Scientist: The target is CyaY, an iron-sulfur cluster assembly protein from Alphaproteobacteria: MDASAFEELAAKTLESLFEAIDDAIGDDADVDFDNGILTVELEDGRAYVVNKHAPNLQIWLSSPISGAAHFAFDEAIGAWLSTRGGETLMEVLNTEFSQIAGEQVSLS

The starting binder is this nanobody: EVQLVESGGGLVQPGRSLTLSCAASGFTSSLANVGWYRQAPGKQRELVAAIIDENTKYADSVKGRFTISRDNAKNSIYLQMNSLRPEDTALYYCAAQSDDDEDRYWGQGTQVTVSS

In silico complex, binder last:
């Protein structure tokens, strides 16, 4: 993936995530998307940070539950896949937000 | 060996100021994301301030009072805390992540106590 395609796709991904997370848990968390940085501040003060990291063509996640992870877009599966393998960005967030909300959260 | 060492904590009266410092060493590449977190007894560790991709983020409770900054030449991260309140009492941790490492590193913490 070239840098221009990455920038467009990452921006769309973060914007879609902002809207989905705000819709799903916005009553119970402060969800903000500004300057390309998505933040989710929980009521207990824990916070998620999701940002693009253009030098590596990655989306970076800082999770108060699972820690730091980097995701690269895998064109074969059409998803942001962890660079350590296994899970996609969406799978991680769905699992963790479902845990936080105490009910099923499905971000798409 | 990667290390983050915080300093500058102490006992201060409400309304006063403190500056916390974090010295980073042992990193082989530049720090990409840096931040300050705090944990009061019986509470979860919460984000206070971060520098992410040259932009800053602050917890709502500290906006307008705290300022995060960094000095890349000294590999140091700072937190200027003004108008301190008793609710700011906590153990303050520095955190950092380098460009080439997926792990996030933490310091040992420095105690800030705001009490009259």

Where does it sit?

Colleague: Across the target's beta sheet, around Trp60. Nearby on the target are nonpolar Ile37 and Val49, polar His53, Ser62 and His70, and charged Asp32 and Arg84. Numbering is sequential along each chain, with no antibody scheme. Every structure and every effect on binding here comes from computational prediction rather than measurement.

Scientist: What does Q97W, in the binder's CDR3, do?

Colleague: It is predicted to impair binding severely. Gln97 rests against target Trp60 and hydrogen-bonds to His70. With tryptophan, the candidate cannot be placed reliably, so its new contacts are unknown. The bulky ring probably fits poorly where a slim polar side chain sits.

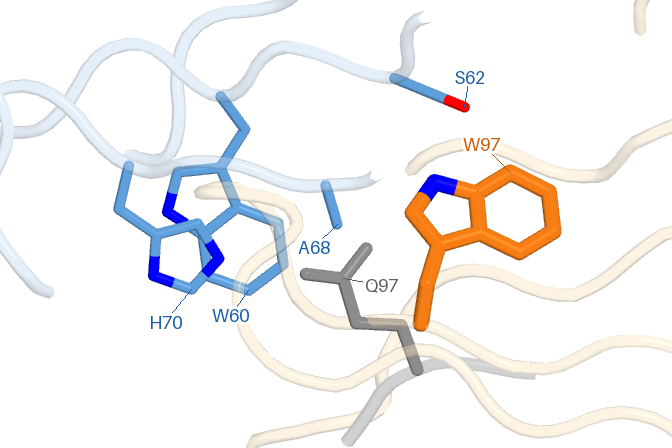
Q97W laid onto the earlier pose, with the old side chain gray, the new one orange, and target Trp60, Ser62, Ala68 and His70 blue. Throughout, dashed lines are the polar contacts of just the one model drawn; only those that persist from model to model count as bonds in the text.

Scientist: And E102F, further along that loop?

Colleague: Computed binding goes down. Glu102 touches target His70, hydrogen-bonds to Thr83 and forms a salt bridge with Arg84. This candidate's pose is uncertain too, but a phenylalanine side chain can make neither polar interaction, which may explain the loss.

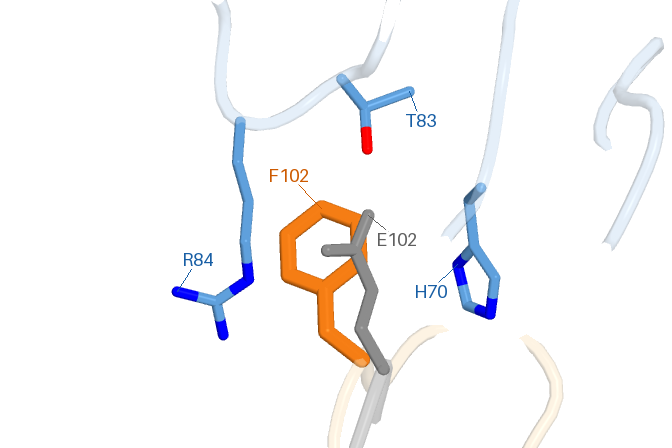
E102F beside target His70, Thr83 and Arg84.

Scientist: What about K57Q in CDR2?

Colleague: Predicted affinity is lower. Lys57 lies across target Ile37 and Thr39 and makes a salt bridge with Asp32. No dependable pose emerges for the candidate, though losing that charge pair is a plausible cause.

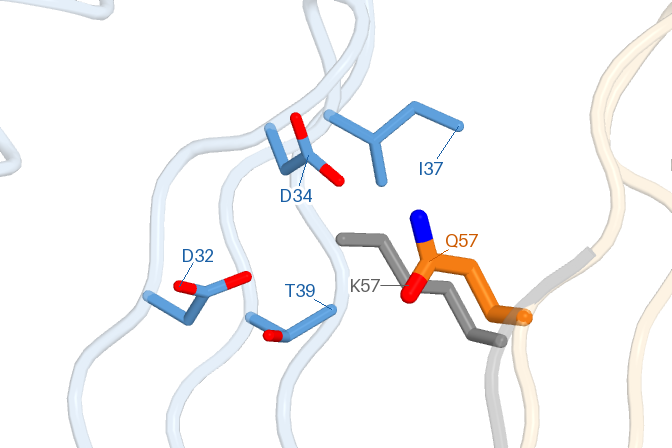
K57Q with target Asp32, Asp34, Ile37 and Thr39.

Scientist: And K57E, at the same position?

Colleague: That is predicted to be very harmful. Again the pose is unresolved, but glutamate would put a negative charge where lysine pairs with target Asp32. The two mutations suggest an electrostatic preference here: positive over neutral, and neutral over negative. The starting design remains the current lead.

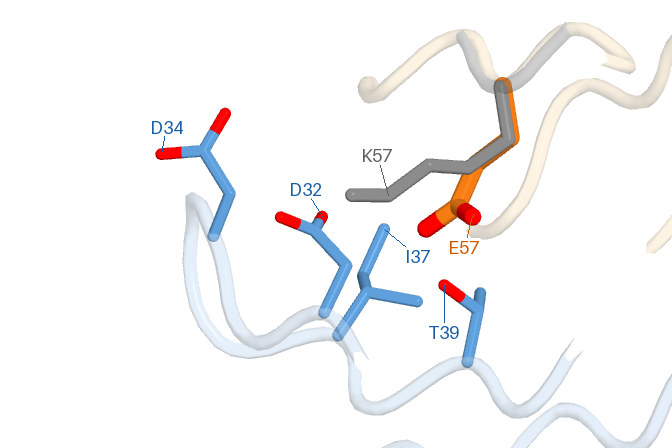
K57E laid onto the earlier pose, near target Asp32, Asp34, Ile37 and Thr39.

Scientist: How does D101N in CDR3 fare?

Colleague: It is predicted to improve binding, and this candidate becomes the current lead. Aspartate and asparagine both only graze target His70, so the contacts don't explain the gain. Chemically, the mutation removes a charge from a very acidic loop while keeping nearly the same side-chain shape.

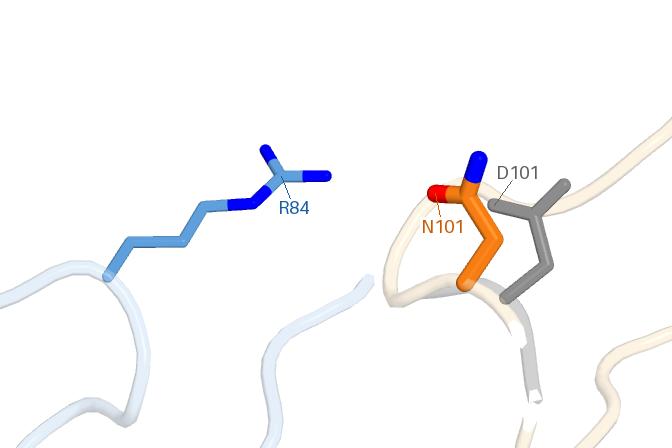
D101N shown with target Arg84.

Scientist: What does the same swap do in CDR2, as D53N?

Colleague: Predicted affinity is about the same. Binder Asp53 has no consistent target contact, whereas asparagine hydrogen-bonds to the backbone of target Lys52. Binder Gln97 also gains a hydrogen bond to target His70, and binder Glu102 meets target Ala69. These additions bring no clear benefit, and the mutation is not kept.

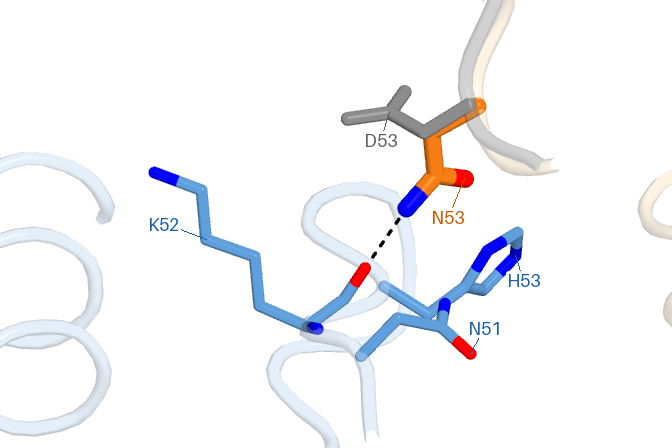
D53N near target Asn51, Lys52 and His53.

Scientist: What happens with R104E in CDR3?

Colleague: Computed binding goes up, so R104E joins D101N in the current lead. Arginine hydrogen-bonds to target Ser62; glutamate keeps that bond and also settles against Ala68. Its shorter reach or opposite charge may suit this spot better, though the mutation doesn't separate the two.

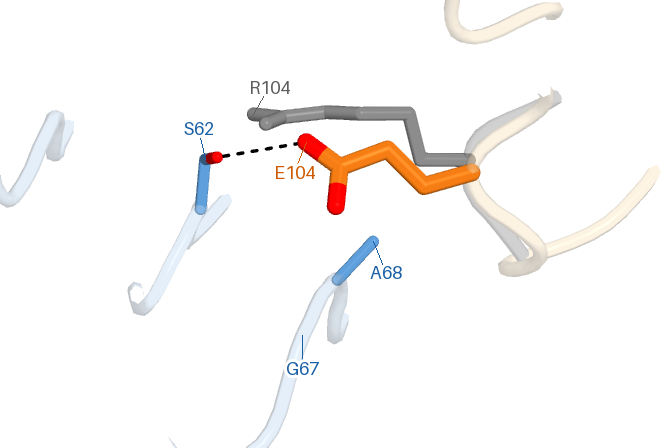
R104E beside target Ser62, Gly67 and Ala68.

Scientist: And N55K in CDR2?

Colleague: It is predicted to be harmless, with no real gain. Asn55 touches target Asn35, and the longer lysine reaches Ile37 as well. That extra contact apparently adds little, and the current lead keeps asparagine.

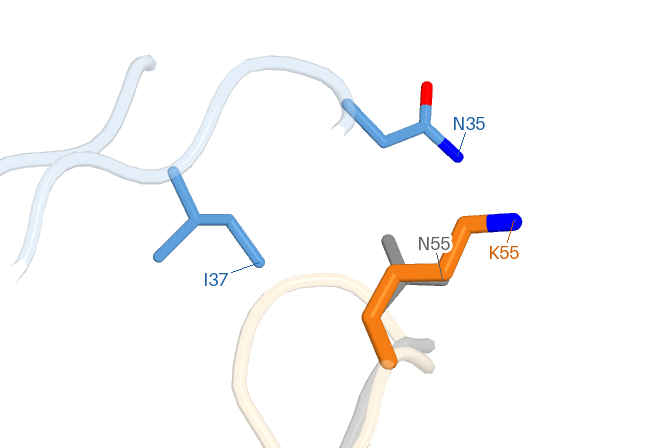
N55K with target Asn35 and Ile37.

Scientist: Back in CDR3, what about Q97Y?

Colleague: The mutation is predicted to impair binding and is dropped. In the current lead, Gln97 lies against target Trp60. Tyrosine keeps that contact, adds Ser62 and Ala68, and hydrogen-bonds to Ser62, so the contacts alone don't account for the decline. Together with Q97W, it suggests that this position accommodates large rings poorly.

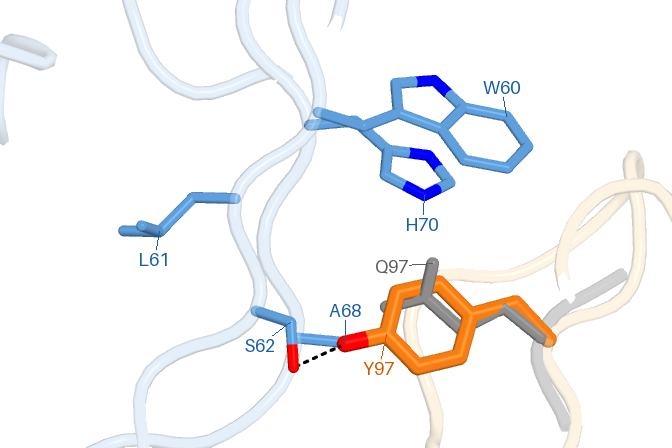
Q97Y among target Trp60, Leu61, Ser62, Ala68 and His70.

Scientist: What does N33F do in CDR1?

Colleague: Predicted affinity is much higher. Asn33 hydrogen-bonds to target Asn51 and touches Trp60. Phenylalanine gives up the bond and spreads over Val49, Trp60 and Ser62. Covering this largely nonpolar patch with a ring probably outweighs the lost bond.

The surroundings shift too. Binder Tyr37, Asn55 and Gln97 gain hydrogen bonds to target Ser62, Asn35 and His70, respectively, while binder Glu102 loses its contacts with target His70 and Thr83. The current lead now carries N33F, D101N and R104E.

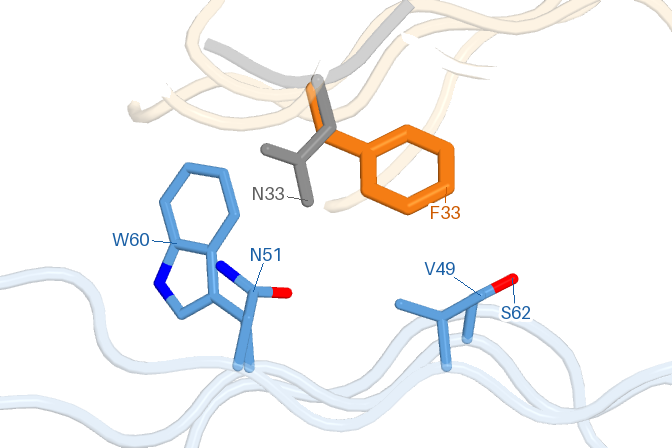
N33F with target Val49, Asn51, Trp60 and Ser62.

Scientist: How about D99W in CDR3?

Colleague: Computed binding drops sharply, so Asp99 stays. It hydrogen-bonds to target His53 and Asn56. Tryptophan instead leans on His53 and Trp60, bonding to Asn56 through its own backbone. Although binder Glu102 gains contacts, binder Phe33 and Gln97 both lose target Trp60, and binder Tyr37 loses its bond to target Ser62. The new ring may disrupt packing that already works.

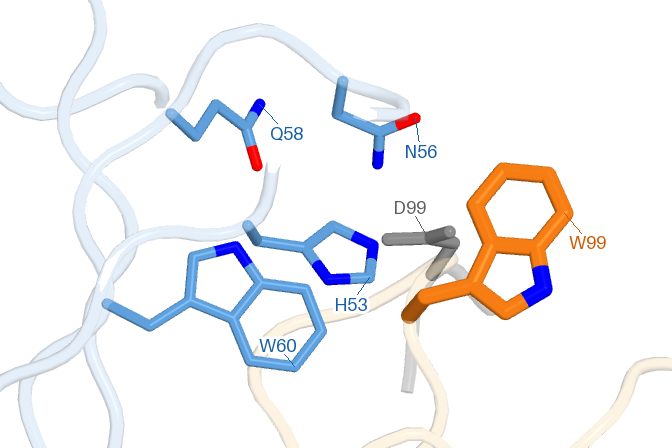
D99W near target His53, Asn56, Gln58 and Trp60.

Scientist: And S98W, next door?

Colleague: It is predicted to be strongly harmful, and serine is retained. Both side chains merely brush target Trp60 and His70, so the added bulk gains little locally. Binder Glu102 picks up target Thr83 and Arg84, but binder Tyr37, Asp99 and Asn101 lose their hydrogen bonds to target Ser62, Asn56 and Arg84, respectively. A small residue here may help the loop hold its shape.

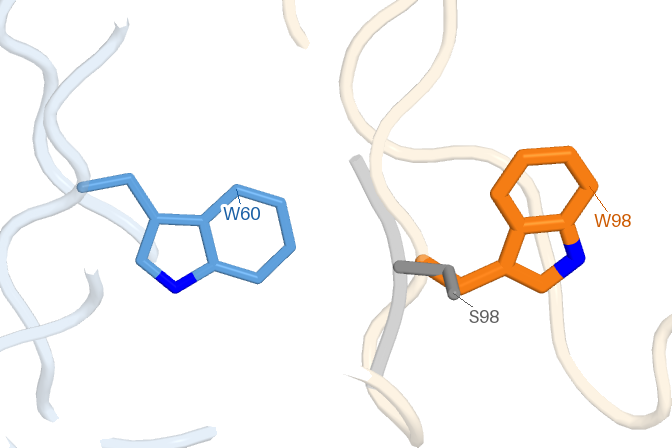
S98W shown with target Trp60.

Scientist: What comes of A32S in CDR1?

Colleague: Predicted affinity is far lower, so the current lead is unchanged. Alanine and serine both contact target Trp60. Elsewhere, binder Asp99 and Glu102 gain contacts, but binder Gln97 comes off Trp60, and binder Tyr37 and Asn55 lose hydrogen bonds. One reading is that a hydroxyl is costly to bury against the ring, where a methyl group sits comfortably.

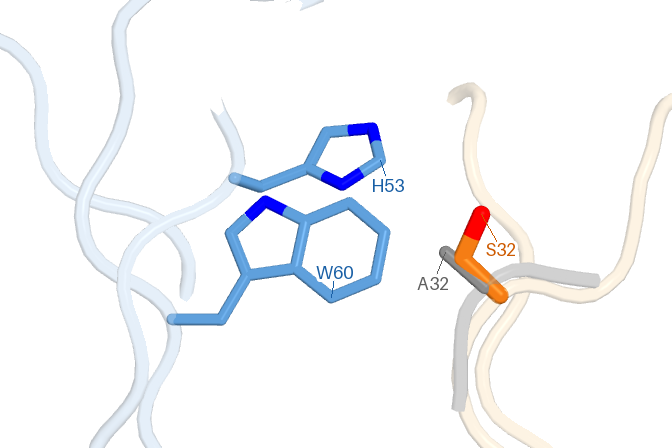
A32S beside target His53 and Trp60.

Scientist: What about D99E in CDR3?

Colleague: It is predicted to impair binding greatly and is not adopted. Like tryptophan at this position, glutamate rests on target His53 and Trp60 and bonds to Asn56 through its backbone, without aspartate's hydrogen bond to His53. Binder Glu102 gains contacts while Asn101 and Asp103 in the same loop lose some. Since the charge is unchanged, aspartate's short reach seems to be what matters.

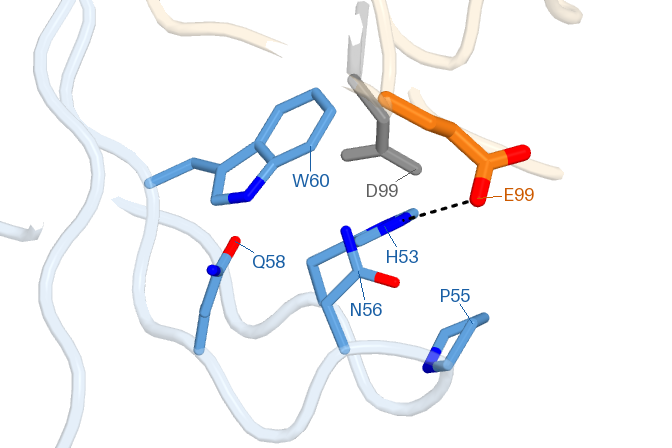
D99E among target His53, Pro55, Asn56, Gln58 and Trp60.

Scientist: How does I52F in CDR2 turn out?

Colleague: Computed binding falls a long way, and isoleucine stays. Ile52 nestles against target Ile37, Val49 and Asn51; phenylalanine keeps these and reaches Trp60 too. Binder Asp53 and Gln97 gain hydrogen bonds, while binder Asn55 and Asn101 lose theirs. These mixed changes give no clear cause, but the larger ring may crowd a patch that binder Phe33 already covers.

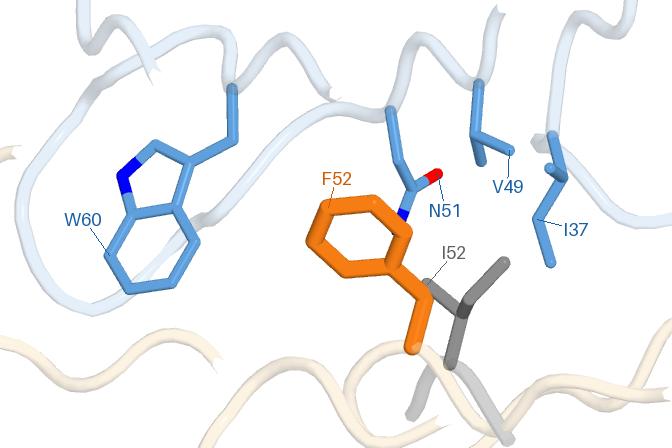
I52F with target Ile37, Val49, Asn51 and Trp60.

Scientist: And E104L in CDR3?

Colleague: That mutation is predicted to be very harmful and is left out. In the current lead, Glu104 lies against target Gly67 and Ala68 and hydrogen-bonds to the Ala68 backbone. Leucine's side chain cannot make that bond and only skims target Ser62 and Ala68. Despite new contacts from binder Asp99 and Glu102, binder Phe33 loses target Trp60 and Ser62, and binder Tyr37 loses its bond to Ser62. Arginine and glutamate both hydrogen-bond from this position, so a polar anchor may steady the wider interface.

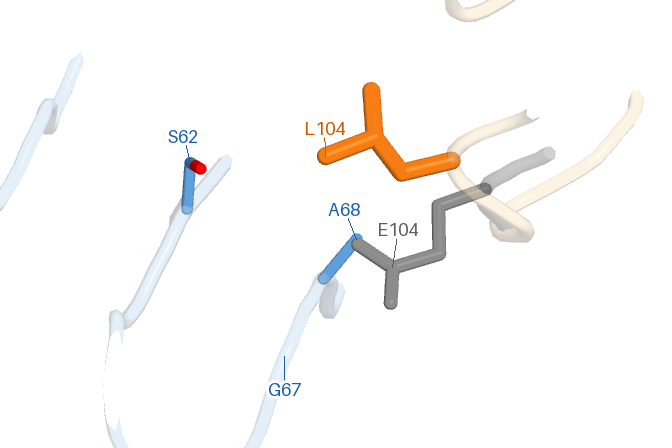
E104L near target Ser62, Gly67 and Ala68.

Scientist: Which design is best overall?

Colleague: The one with N33F, D101N and R104E. Its interface is confidently modelled, and its predicted binding is far better than the starting design's: EVQLVESGGGLVQPGRSLTLSCAASGFTSSLAFVGWYRQAPGKQRELVAAIIDENTKYADSVKGRFTISRDNAKNSIYLQMNSLRPEDTALYYCAAQSDDNEDEYWGQGTQVTVSS

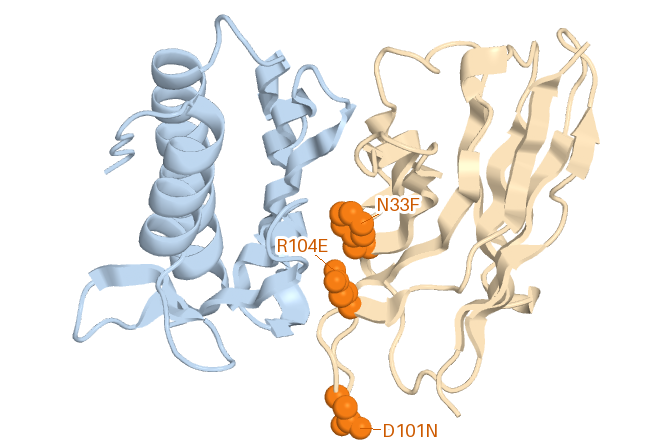
The whole final complex, with the target pale blue, the binder pale orange, and the N33F, D101N and R104E side chains as orange spheres.

Scientist: So what does this target want from a binder?

Colleague: The predictions favor a closely fitted nonpolar center over target Ile37, Val49 and Trp60, built from the binder's small Ala32, aromatic Phe33 and branched Ile52.

Around it, they favor polar side chains of suitable length and charge. On the binder, that means positive Lys57 for target Asp32, slim Gln97 for target Trp60 and His70, short Asp99 for target His53 and Asn56, and Glu104 for the backbone of target Ala68. Neutral asparagine is preferred to aspartate at binder position 101. Target Arg84 pairs with binder Asp103 in the final design; binder Glu102 is favored over phenylalanine in the starting design, though it makes no steady contact in the final one.

The predictions argue against large rings at binder positions 52, 97, 98 and 99, removing or reversing the charge at 57, serine at 32, a longer acid at 99 and leucine at 104. They favor added bulk where it covers nonpolar surface and leaves the central packing intact.